Fitting a nanobody to PqqA binding protein

How do you cover greasy side chains without stranding the polar groups between them? That is the problem at this site on PqqA binding protein from Gammaproteobacteria, where aromatic and aliphatic residues sit among charges, amides and exposed backbone. Burying nonpolar surface is generally favorable, but a polar group that loses its water needs a new partner.

The target sequence, which may be one domain of the protein, is: MNDLLTHELGLNTLLVDAQRVPAFNPMFRLQWEKAQDSYVLLYPEGMIKLNPSAGEILARVDGRQSEADITDALQQAFPEAGSLAGDVHEFMEVACEQNWIRFI

The starting binder, a 124-residue nanobody, is: QVQLVESGGGLVQAGGSLRLSCAASRYTGLFYQEAWFRRAPGKEREFVAAIVGFPRKAYYADSVKGRFTISRDHAKNTVSLQMNSLRPEDTAVYYCAIGNEIVDPEPPGEYAYWGQGTRVTVSA

Structure prediction before any mutation:
């Protein structure tokens, strides 16, 4: 349903999508690997070693927090990064395309 | 499209220092990684260092750990490589690069944008 997208300004799309709630698809589990000094995504046939930014975002995915909530938490945790709404939004699109997460 | 311009290369004696800078023509997202690579004469391009915008983590090739420091200046939209204790084997053309890979940058990320390079020559 694309009637929410009749206005094509990037800001409007960002605000509407920010209320969505990400959750891991059941085959993926996030884990901190001390030996690798990184987050990894585990799945039945292997693992994916994440870059640090992807790891910090996914660590806040719990099926309860919205994208906006996660963005706020990251900005509080990393105030030197400034505004993260655009970065978090782009990440959620990529993670969903990779089938790591879904929106509920 | 992002244009990358390196600066700071030159001739330096062994044991000396240089600071390379890379300016991007437009801002990129903070979770993308920025990196330095180098190519010595007759060799393939090799990874030197990378940094991500948050949680501000840096990665180094073993050959430069402890001597080189990568940093990012968010306000100036630049990434820098401080090179100390230089050796003749550090002689190379140094390239900055920006990737949008969300998996670990080492080894190897895909980097979408590359600069033209800046030459560093370290004399004995």
């Amino acid at each position: 349903m694309n009637d929410l997208l009749t206005h094509e300004l990037g800001l409007n799309t960002l605000l509407v999508d920010a209320q969505r709630v990400p959750a891991f698809n059941p085959m993926f589990r996030l884990q901190w690997e001390k030996a690798q000094d990184s987050y990894v995504l585990l799945y039945p046939e292997g693992m994916i070693k994440l870059n640090p930014s992807a790891g910090e975002i996914l660590a806040r995915v719990d099926g309860r927090q919205s994208e906006a909530d996660i963005t706020d938490a990251l900005q509080q945790a990393f105030p030197e990064a400034g505004s993260l709404a655009g970065d978090v939004h782009e990440f959620m699109e990529v993670a969903c395309e990779q089938n790591w997460i879904r929106f509920i | 499209q992002v244009q990358l311009v390196e600066s700071g290369g030159g001739l330096v004696q062994a044991g000396g220092s240089l600071r390379l800078s890379c300016a991007a023509s437009r801002y990129t997202g903070l979770f993308y990684q920025e990196a330095w690579f180098r190519r010595a004469p007759g060799k393939e391009r090799e990874f030197v260092a990378a940094i991500v915008g948050f949680p501000r983590k840096a990665y180094y090739a073993d050959s430069v750990k402890g001597r080189f420091t990568i940093s990012r200046d968010h306000a100036k939209n630049t990434v820098s490589l401080q090179m100390n204790s230089l050796r003749p084997e550090d002689t190379a053309v140094y390239y900055c690069a920006i990737g949008n890979e969300i998996v670990d940058p080492e080894p190897p990320g895909e980097y979408a944008y590359w600069g033209q390079g800046t030459r560093v020559t370290v004399s004995a």

All structures and outcomes here are computed predictions, not measurements. Numbering runs sequentially along each chain and follows no antibody scheme. Mutations are always in the binder, within its loops CDR1, CDR2 and CDR3, and target residues are identified as such. Each mutant is built on and compared with the baseline, the best design so far.

What does Lys57Thr + Ile102Tyr do, in CDR2 and CDR3? The starting nanobody cannot be placed reliably on the target, so the old residues have no assignable contacts. The pair is predicted to be harmless, ranking about level, and is not kept. The mutant does have a readable interface: Thr57 rests on target Pro52, while Tyr102 makes a backbone hydrogen bond with the target's Asn51 and lies against its Phe91, Val94 and Trp100.

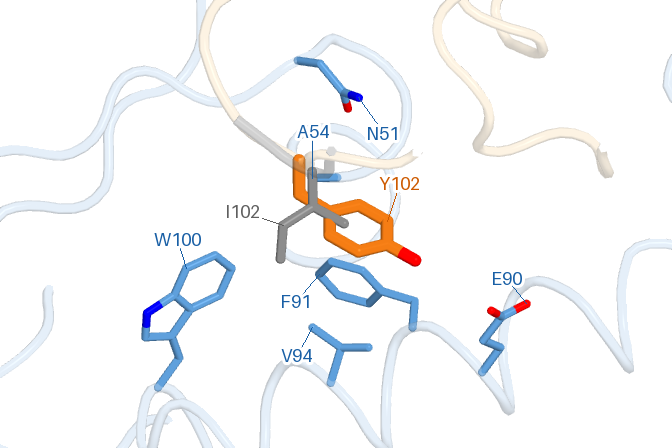
Ile102Tyr is shown with the old side chain in gray, the new one in orange, and target residues including Asn51, Phe91 and Trp100 in blue. Each close-up shows one of several predicted models, with close polar atoms joined by dashes; the discussion ignores those that don't recur across predictions.

How about Phe31Lys + Phe54Asn? These CDR1 and CDR2 rings have no known partners in the starting design. The mutant ranks lower, and its placement is still uncertain. Losing two nonpolar surfaces may matter, but there are no contacts to confirm it.

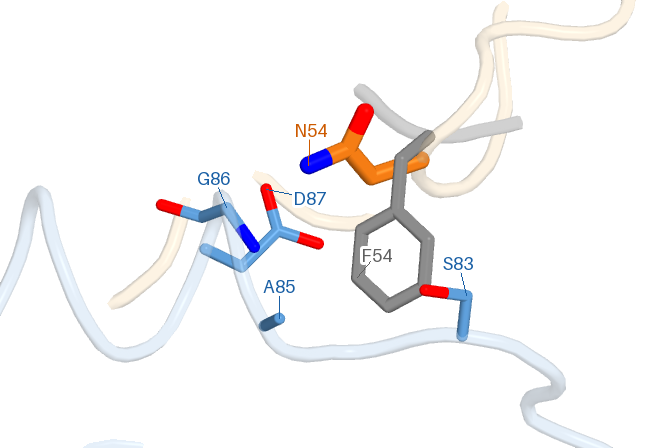
Phe54Asn is shown near target Ser83, Ala85 and Asp87, with the old binder laid onto the new pose.

What happens with Pro55Lys + Ile102Phe? Again, the old CDR2 and CDR3 residues have no dependable contacts. The ranking hardly moves and the baseline stays. Adding a charge and a ring leaves the binding position unresolved.

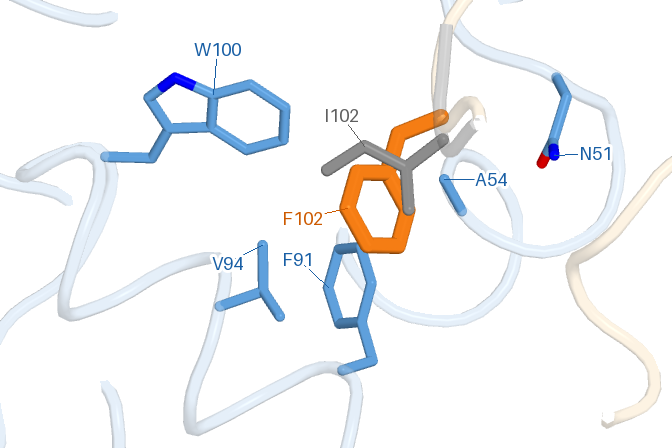
Ile102Phe is shown with target Asn51, Phe91, Val94 and Trp100.

How does Ile102His + Asp104Gln fare? It replaces a nonpolar residue and an acid in CDR3, neither with an established partner. The change is predicted to be harmful. With no trustworthy complex before or after, the cause remains open.

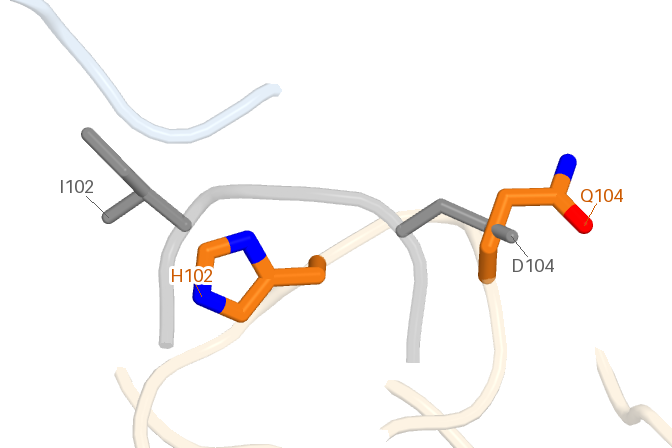
Ile102His + Asp104Gln is shown with the old binder laid onto the new pose and no target residue close enough to draw.

What about Glu101Pro + Ile102Tyr? These CDR3 neighbors also start without defined contacts. The mutant ranks higher and becomes the baseline. Pro101 grazes the target's Asn51 and Ala54, and Tyr102 settles against its Val94, Gln98 and Trp100. Proline restricts backbone motion and may help present the ring. The same tyrosine brings no gain alongside Lys57Thr, which hints at a role for position 101 without isolating it.

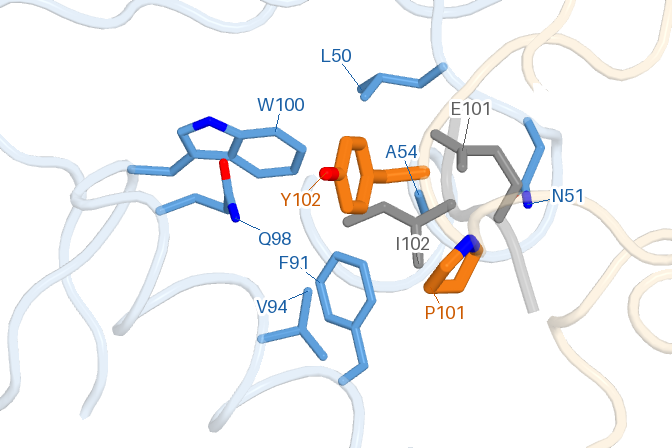
Glu101Pro + Ile102Tyr is shown with target Asn51, Ala54, Val94, Gln98 and Trp100.

What comes of shrinking two CDR1 residues with Phe31Val + Gln33Thr? Both hydrogen-bond to target Asn51, Phe31 through its backbone, and Phe31 also touches the target's Ser53, Asp87, Glu90 and Phe91. The pair is predicted to be helpful and is carried forward. Both hydrogen bonds survive, and Val31 still meets target Ser53 and Asp87. Smaller side chains may let the loop seat more comfortably, though the contacts alone do not explain the gain.

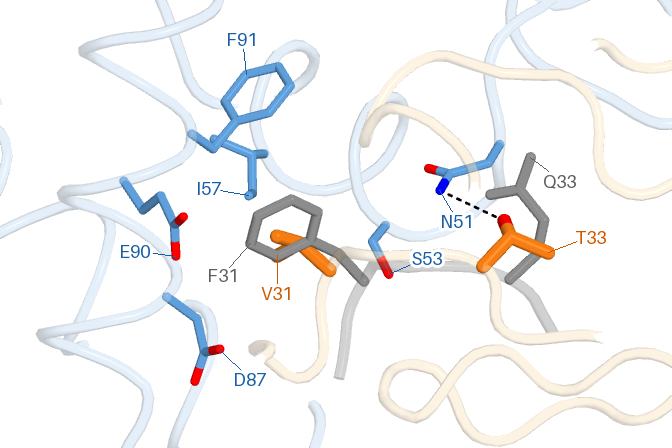
Phe31Val + Gln33Thr is shown with target Asn51, Ser53, Asp87 and Phe91.

How does CDR3 respond to Pro101Ala + Pro105Tyr? In this baseline, Pro101 touches target Val94 and makes a backbone hydrogen bond to target Asn51, which Pro105 also leans on. The mutant ranks lower. Ala101 keeps the bond but loses the packing, and Tyr105 only brushes target Pro52. Removing two prolines probably loosens the loop as well.

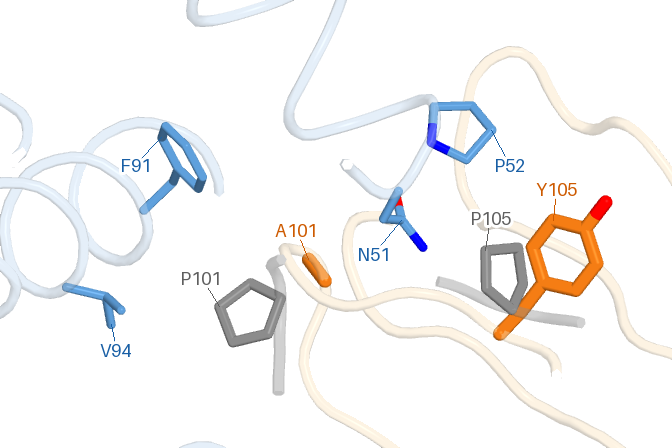
Pro101Ala + Pro105Tyr is shown with target Asn51, Pro52, Phe91 and Val94.

What is the effect of Pro55Ile + Tyr102Asn? Pro55 sits against the target's Pro52, Glu56 and Phe78, and Tyr102 against its Val94, Gln98 and Trp100. This is predicted to be harmful. Ile55 loses target Glu56, and Asn102 retains only target Trp100, although binder Val52 and Pro101 gain some packing. A small polar amide is plausibly a poor substitute for a ring on this largely nonpolar patch, but either mutation could contribute.

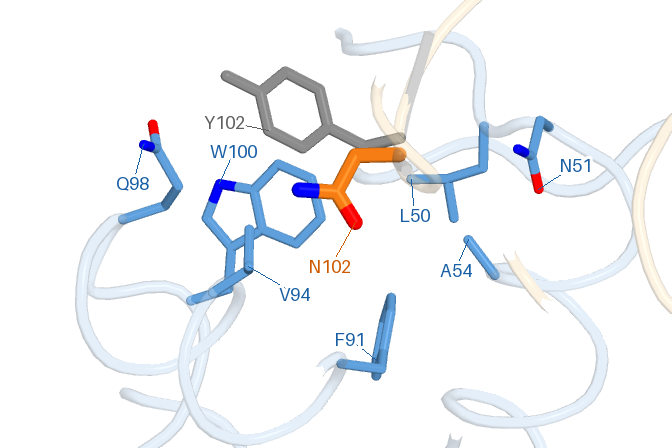
Tyr102Asn is shown with target residues including Val94, Gln98 and Trp100.

Where does Phe54Tyr + Pro101Glu land? Phe54 makes a backbone hydrogen bond to the target's Ser53 and nestles among its Ile57, Leu74, Phe78, Ala81 and Leu84, while Pro101 engages target Asn51 and Val94. The mutant ranks far lower and can no longer be placed with confidence. Tyrosine may push an unpartnered hydroxyl into a greasy pocket, and glutamate restores the starting residue, giving up proline's rigidity. The two effects cannot be separated here.

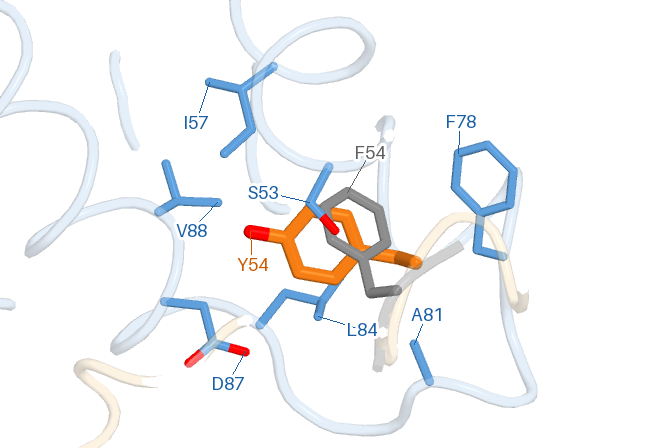
Phe54Tyr is shown with target Ser53, Ile57, Phe78, Ala81 and Leu84.

What does Val52Asn + Phe54His do to CDR2? Val52 only skims target Pro52 and Ser53, whereas Phe54 occupies the nonpolar pocket. The pair is predicted to be harmful. Asn52 gains packing on target Pro52 and a hydrogen bond to target Ser53. His54, however, touches the target's Phe78, Glu80 and Ala81 while missing its Ile57, Leu74 and Leu84, and binder Leu30 slips off target Ala81. The new bond probably cannot repay the lost burial.

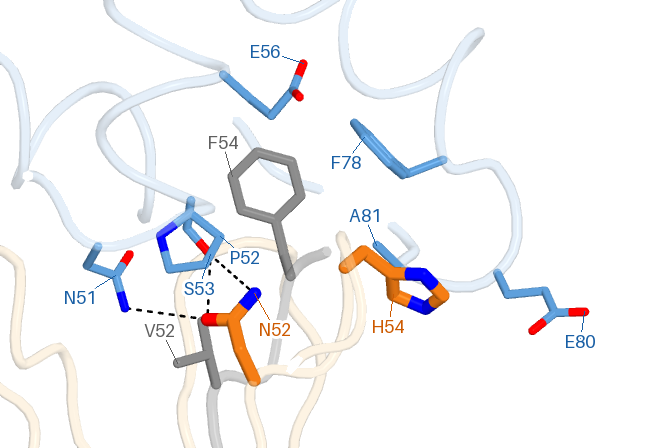
Val52Asn + Phe54His is shown with target Pro52, Ser53, Phe78, Glu80 and Ala81.

How do two acids, Leu30Asp + Tyr32Glu, fare in CDR1? Leu30 touches target Ala81 and bonds through its backbone to target Asp87, while Tyr32 packs and hydrogen-bonds with target Glu90. The mutant ranks lower. Asp30 keeps leucine's contacts but puts a negative charge beside target Asp87, and Glu32 finds no steady partner. Some packing shifts elsewhere, and the binder loses Val31's bond to target Asn51 and Asp104's salt bridge to target Lys49. Repulsion from this acidic stretch is a likely cause.

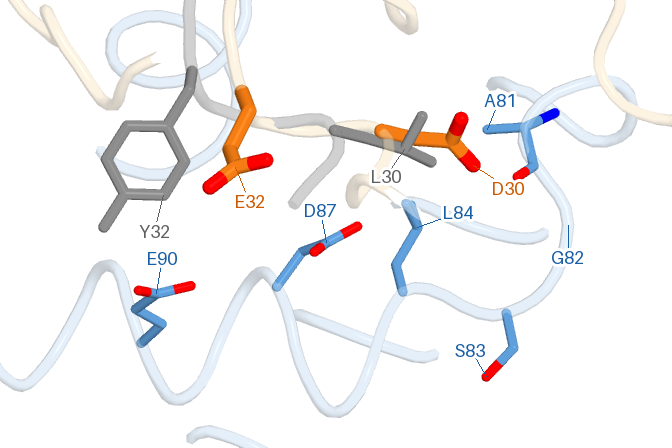
Leu30Asp + Tyr32Glu is shown with target Ala81, Asp87 and Glu90.

What about Val52Ile + Val103Gly? Both valines make only glancing contact, Val52 with target Pro52 and Ser53, and Val103 with target Lys49 and Asn51. The combination is predicted to be helpful and becomes the baseline. Ile52 now presses against target Asn51 and Pro52, and Gly103 forms a backbone-to-backbone hydrogen bond with target Lys49. Isoleucine's extra carbon may fill a gap, while glycine may let CDR3 approach the target strand closely enough to pair.

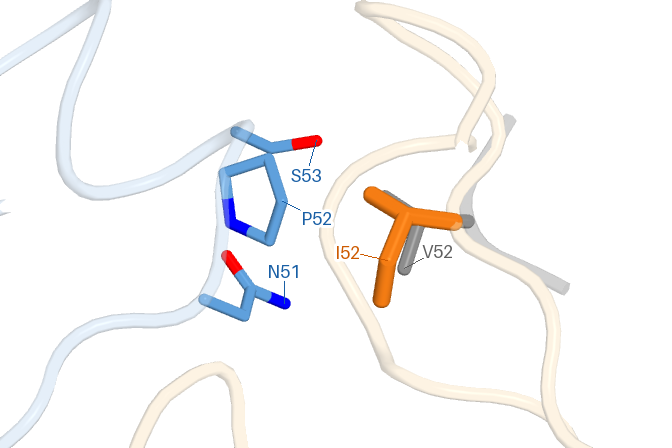
Val52Ile is shown with target Asn51, Pro52 and Ser53.

What follows from Leu30Lys + Pro55Val? Leu30 now lies against target Asp87, with backbone bonds to it and to target Ser53, and Pro55 still covers target Pro52, Glu56 and Phe78. This mutant ranks lower. Lys30 bonds to the backbone of target Ala81 and Ser83 but loses the Ser53 bond, Val55 trades target Glu56 for Ser53, and binder Tyr32 loses its bond to target Glu90. The new contacts may come at the cost of a better loop arrangement.

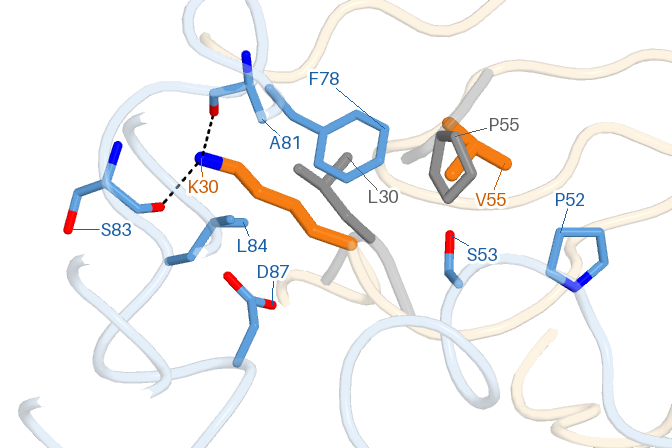
Leu30Lys + Pro55Val is shown with target Pro52, Phe78, Ala81, Ser83 and Asp87.

How does Glu34Met + Pro55Val compare? Glu34, in CDR1, has no persistent target contact, and Pro55 has the same partners as before. The change is predicted to be harmful. Met34 also stays out of contact, and Val55 again swaps target Glu56 for Ser53. Binder Arg56 gains a salt bridge to target Glu80, but Val31 loses its hold on target Asn51 and Ser53. Suspicion falls on the missing proline, although Met34 could act indirectly.

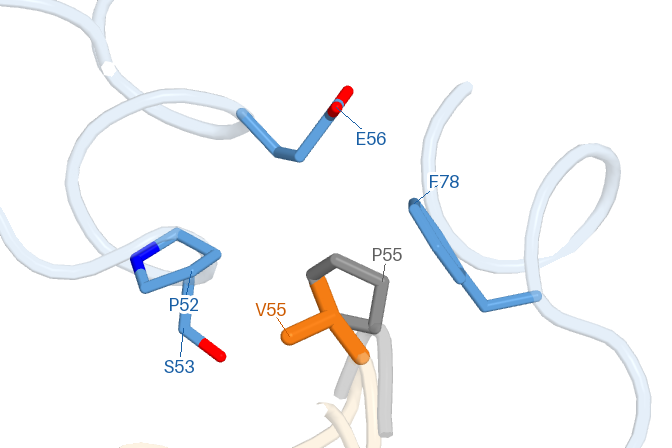
Pro55Val is shown with target Pro52, Ser53, Glu56 and Phe78.

What do the small hydroxyl residues of Pro101Thr + Tyr102Ser bring? Pro101 now pairs its backbone with target Asn51 and touches target Phe91, while Tyr102 lies on the target's Ile48, Leu50 and Trp100. The mutant ranks lower. Both new residues merely graze target Asn51, with Ser102 also near target Lys49. They seem unable to replace the backbone bond and the broad nonpolar contact.

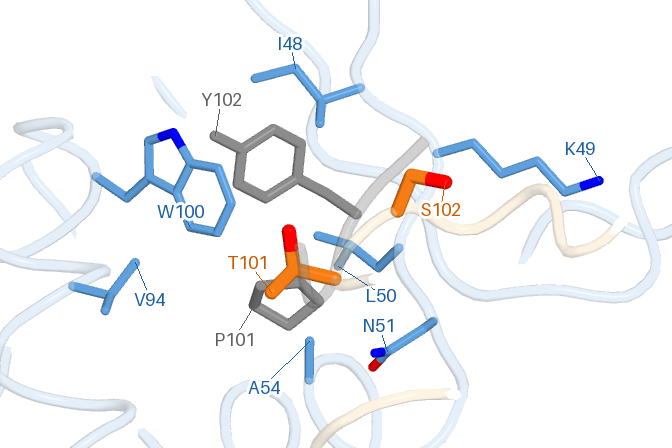
Pro101Thr + Tyr102Ser is shown with target Ile48, Leu50, Asn51 and Trp100.

What happens with Tyr32Asn + Lys57Thr? Tyr32 packs and hydrogen-bonds with target Glu90, and Lys57 forms a salt bridge with target Asp37. The mutant ranks higher and is adopted as the baseline. Both old interactions disappear, as Asn32 just brushes target Asn51 and Thr57 rests on target Pro52. Elsewhere, binder Tyr27 gains packing on target Asp87, and Phe54 gains a backbone-to-backbone bond with target Ser53. Better seating of the loops may outweigh polar contacts that must compete with water.

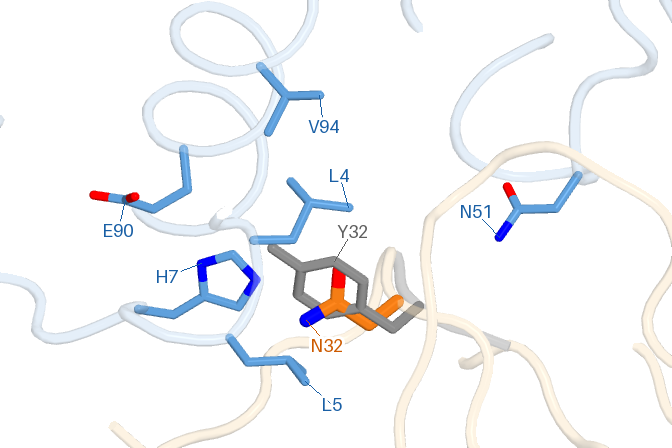
Tyr32Asn is shown with target residues including Asn51, Glu90 and Val94.

How does Leu30Lys + Pro55Val behave on this baseline? Leu30 has backbone bonds to target Ser53 and Asp87 and touches target Ala81, while Pro55 meets target Pro52, Glu56 and Phe78. The pair is predicted to be strongly harmful. The new residues make the same contacts as in their earlier pairing, but binder Phe54 loses its backbone pairing with target Ser53 and its contact with target Ala81. The penalty may be larger because this baseline has a closer fit to disturb.

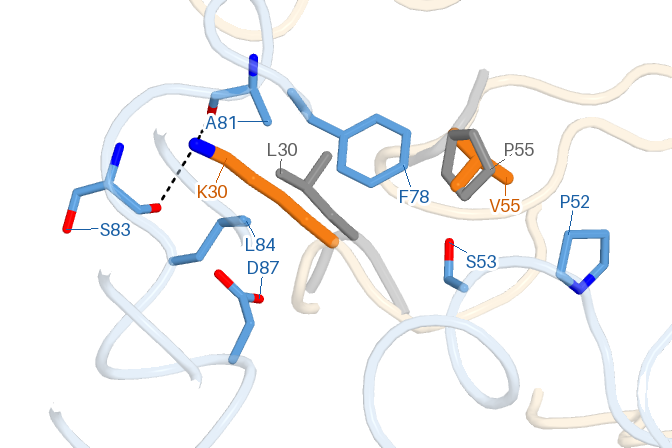
Leu30Lys + Pro55Val is shown with target Ser53, Phe78, Ala81, Leu84 and Asp87.

What about Gly29Ser + Pro55Val? Gly29, in CDR1, scarcely reaches target Asp87, and Pro55 has its usual partners. The mutant ranks lower. Ser29 makes only faint contact with target Asp87 and Glu90. Val55 keeps proline's partners and adds target Ser53, yet binder Phe54 again loses its backbone pairing, and both it and Leu30 leave target Ala81. Valine ranks lower with every companion tried, which suggests that proline shapes CDR2, though Pro55Val is never tested alone.

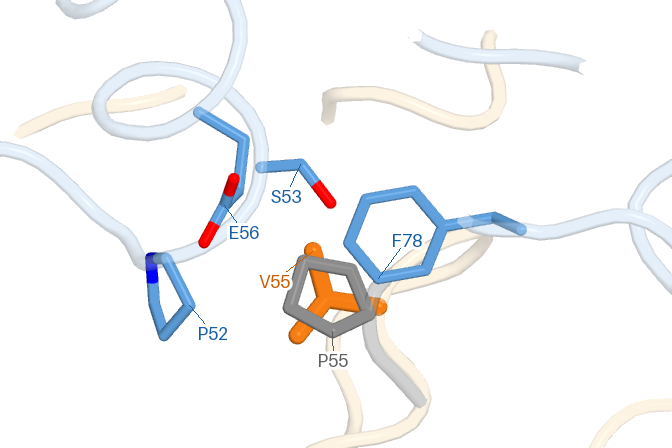
Pro55Val is shown beside target Pro52, Ser53, Glu56 and Phe78.

The best design overall carries Phe31Val + Tyr32Asn + Gln33Thr + Val52Ile + Lys57Thr + Glu101Pro + Ile102Tyr + Val103Gly. It ranks far higher than the start and has a confidently predicted interface.

Its sequence is: QVQLVESGGGLVQAGGSLRLSCAASRYTGLVNTEAWFRRAPGKEREFVAAIIGFPRTAYYADSVKGRFTISRDHAKNTVSLQMNSLRPEDTAVYYCAIGNPYGDPEPPGEYAYWGQGTRVTVSA

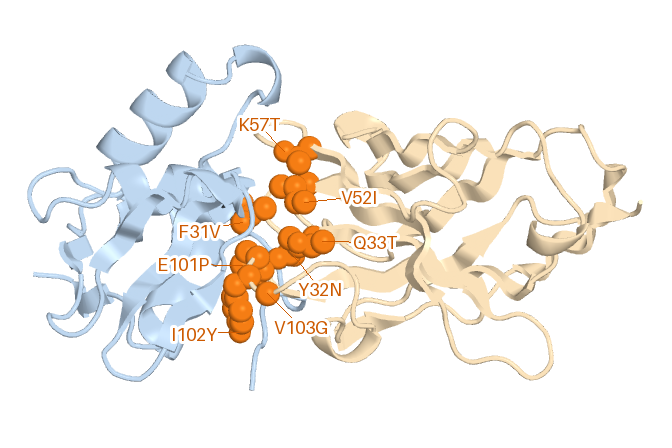
The whole final complex is shown with the target in pale blue, the binder in pale orange, and side chains that differ from the start as orange spheres.

So what does this target want from a binder? The predictions favor an aromatic ring on each of two nonpolar patches: Phe54 among the target's Ile57, Phe78, Ala81 and Leu84, and Tyr102 on its Ile48, Leu50 and Trp100. Between them, they favor compact packing from binder Val31, Ile52, Pro55 and Thr57, the last three gathered around target Pro52.

Much of the favored polar contact comes from backbone. Target Asn51 bonds with the backbones of binder Val31 and Pro101, and also with Thr33. Target Ser53 takes backbone bonds from binder Leu30 and Phe54, and target Lys49 pairs with binder Gly103. Prolines at binder positions 55 and 101 and glycine at 103 plausibly support this geometry. Side chains add salt bridges from Arg26 to target Glu8 and from Asp104 to target Lys49, plus a hydrogen bond from Tyr27 to target Asp87.

Because the mutations come in pairs, advice on single positions is an inference. Within that limit, the predictions disfavor more polar residues at binder position 54, small polar ones at 102, acids facing target Asp87 and Glu90, and replacing Pro55 or Pro101. They favor keeping the rings buried and the backbone bonds aligned, even at the price of a salt bridge elsewhere.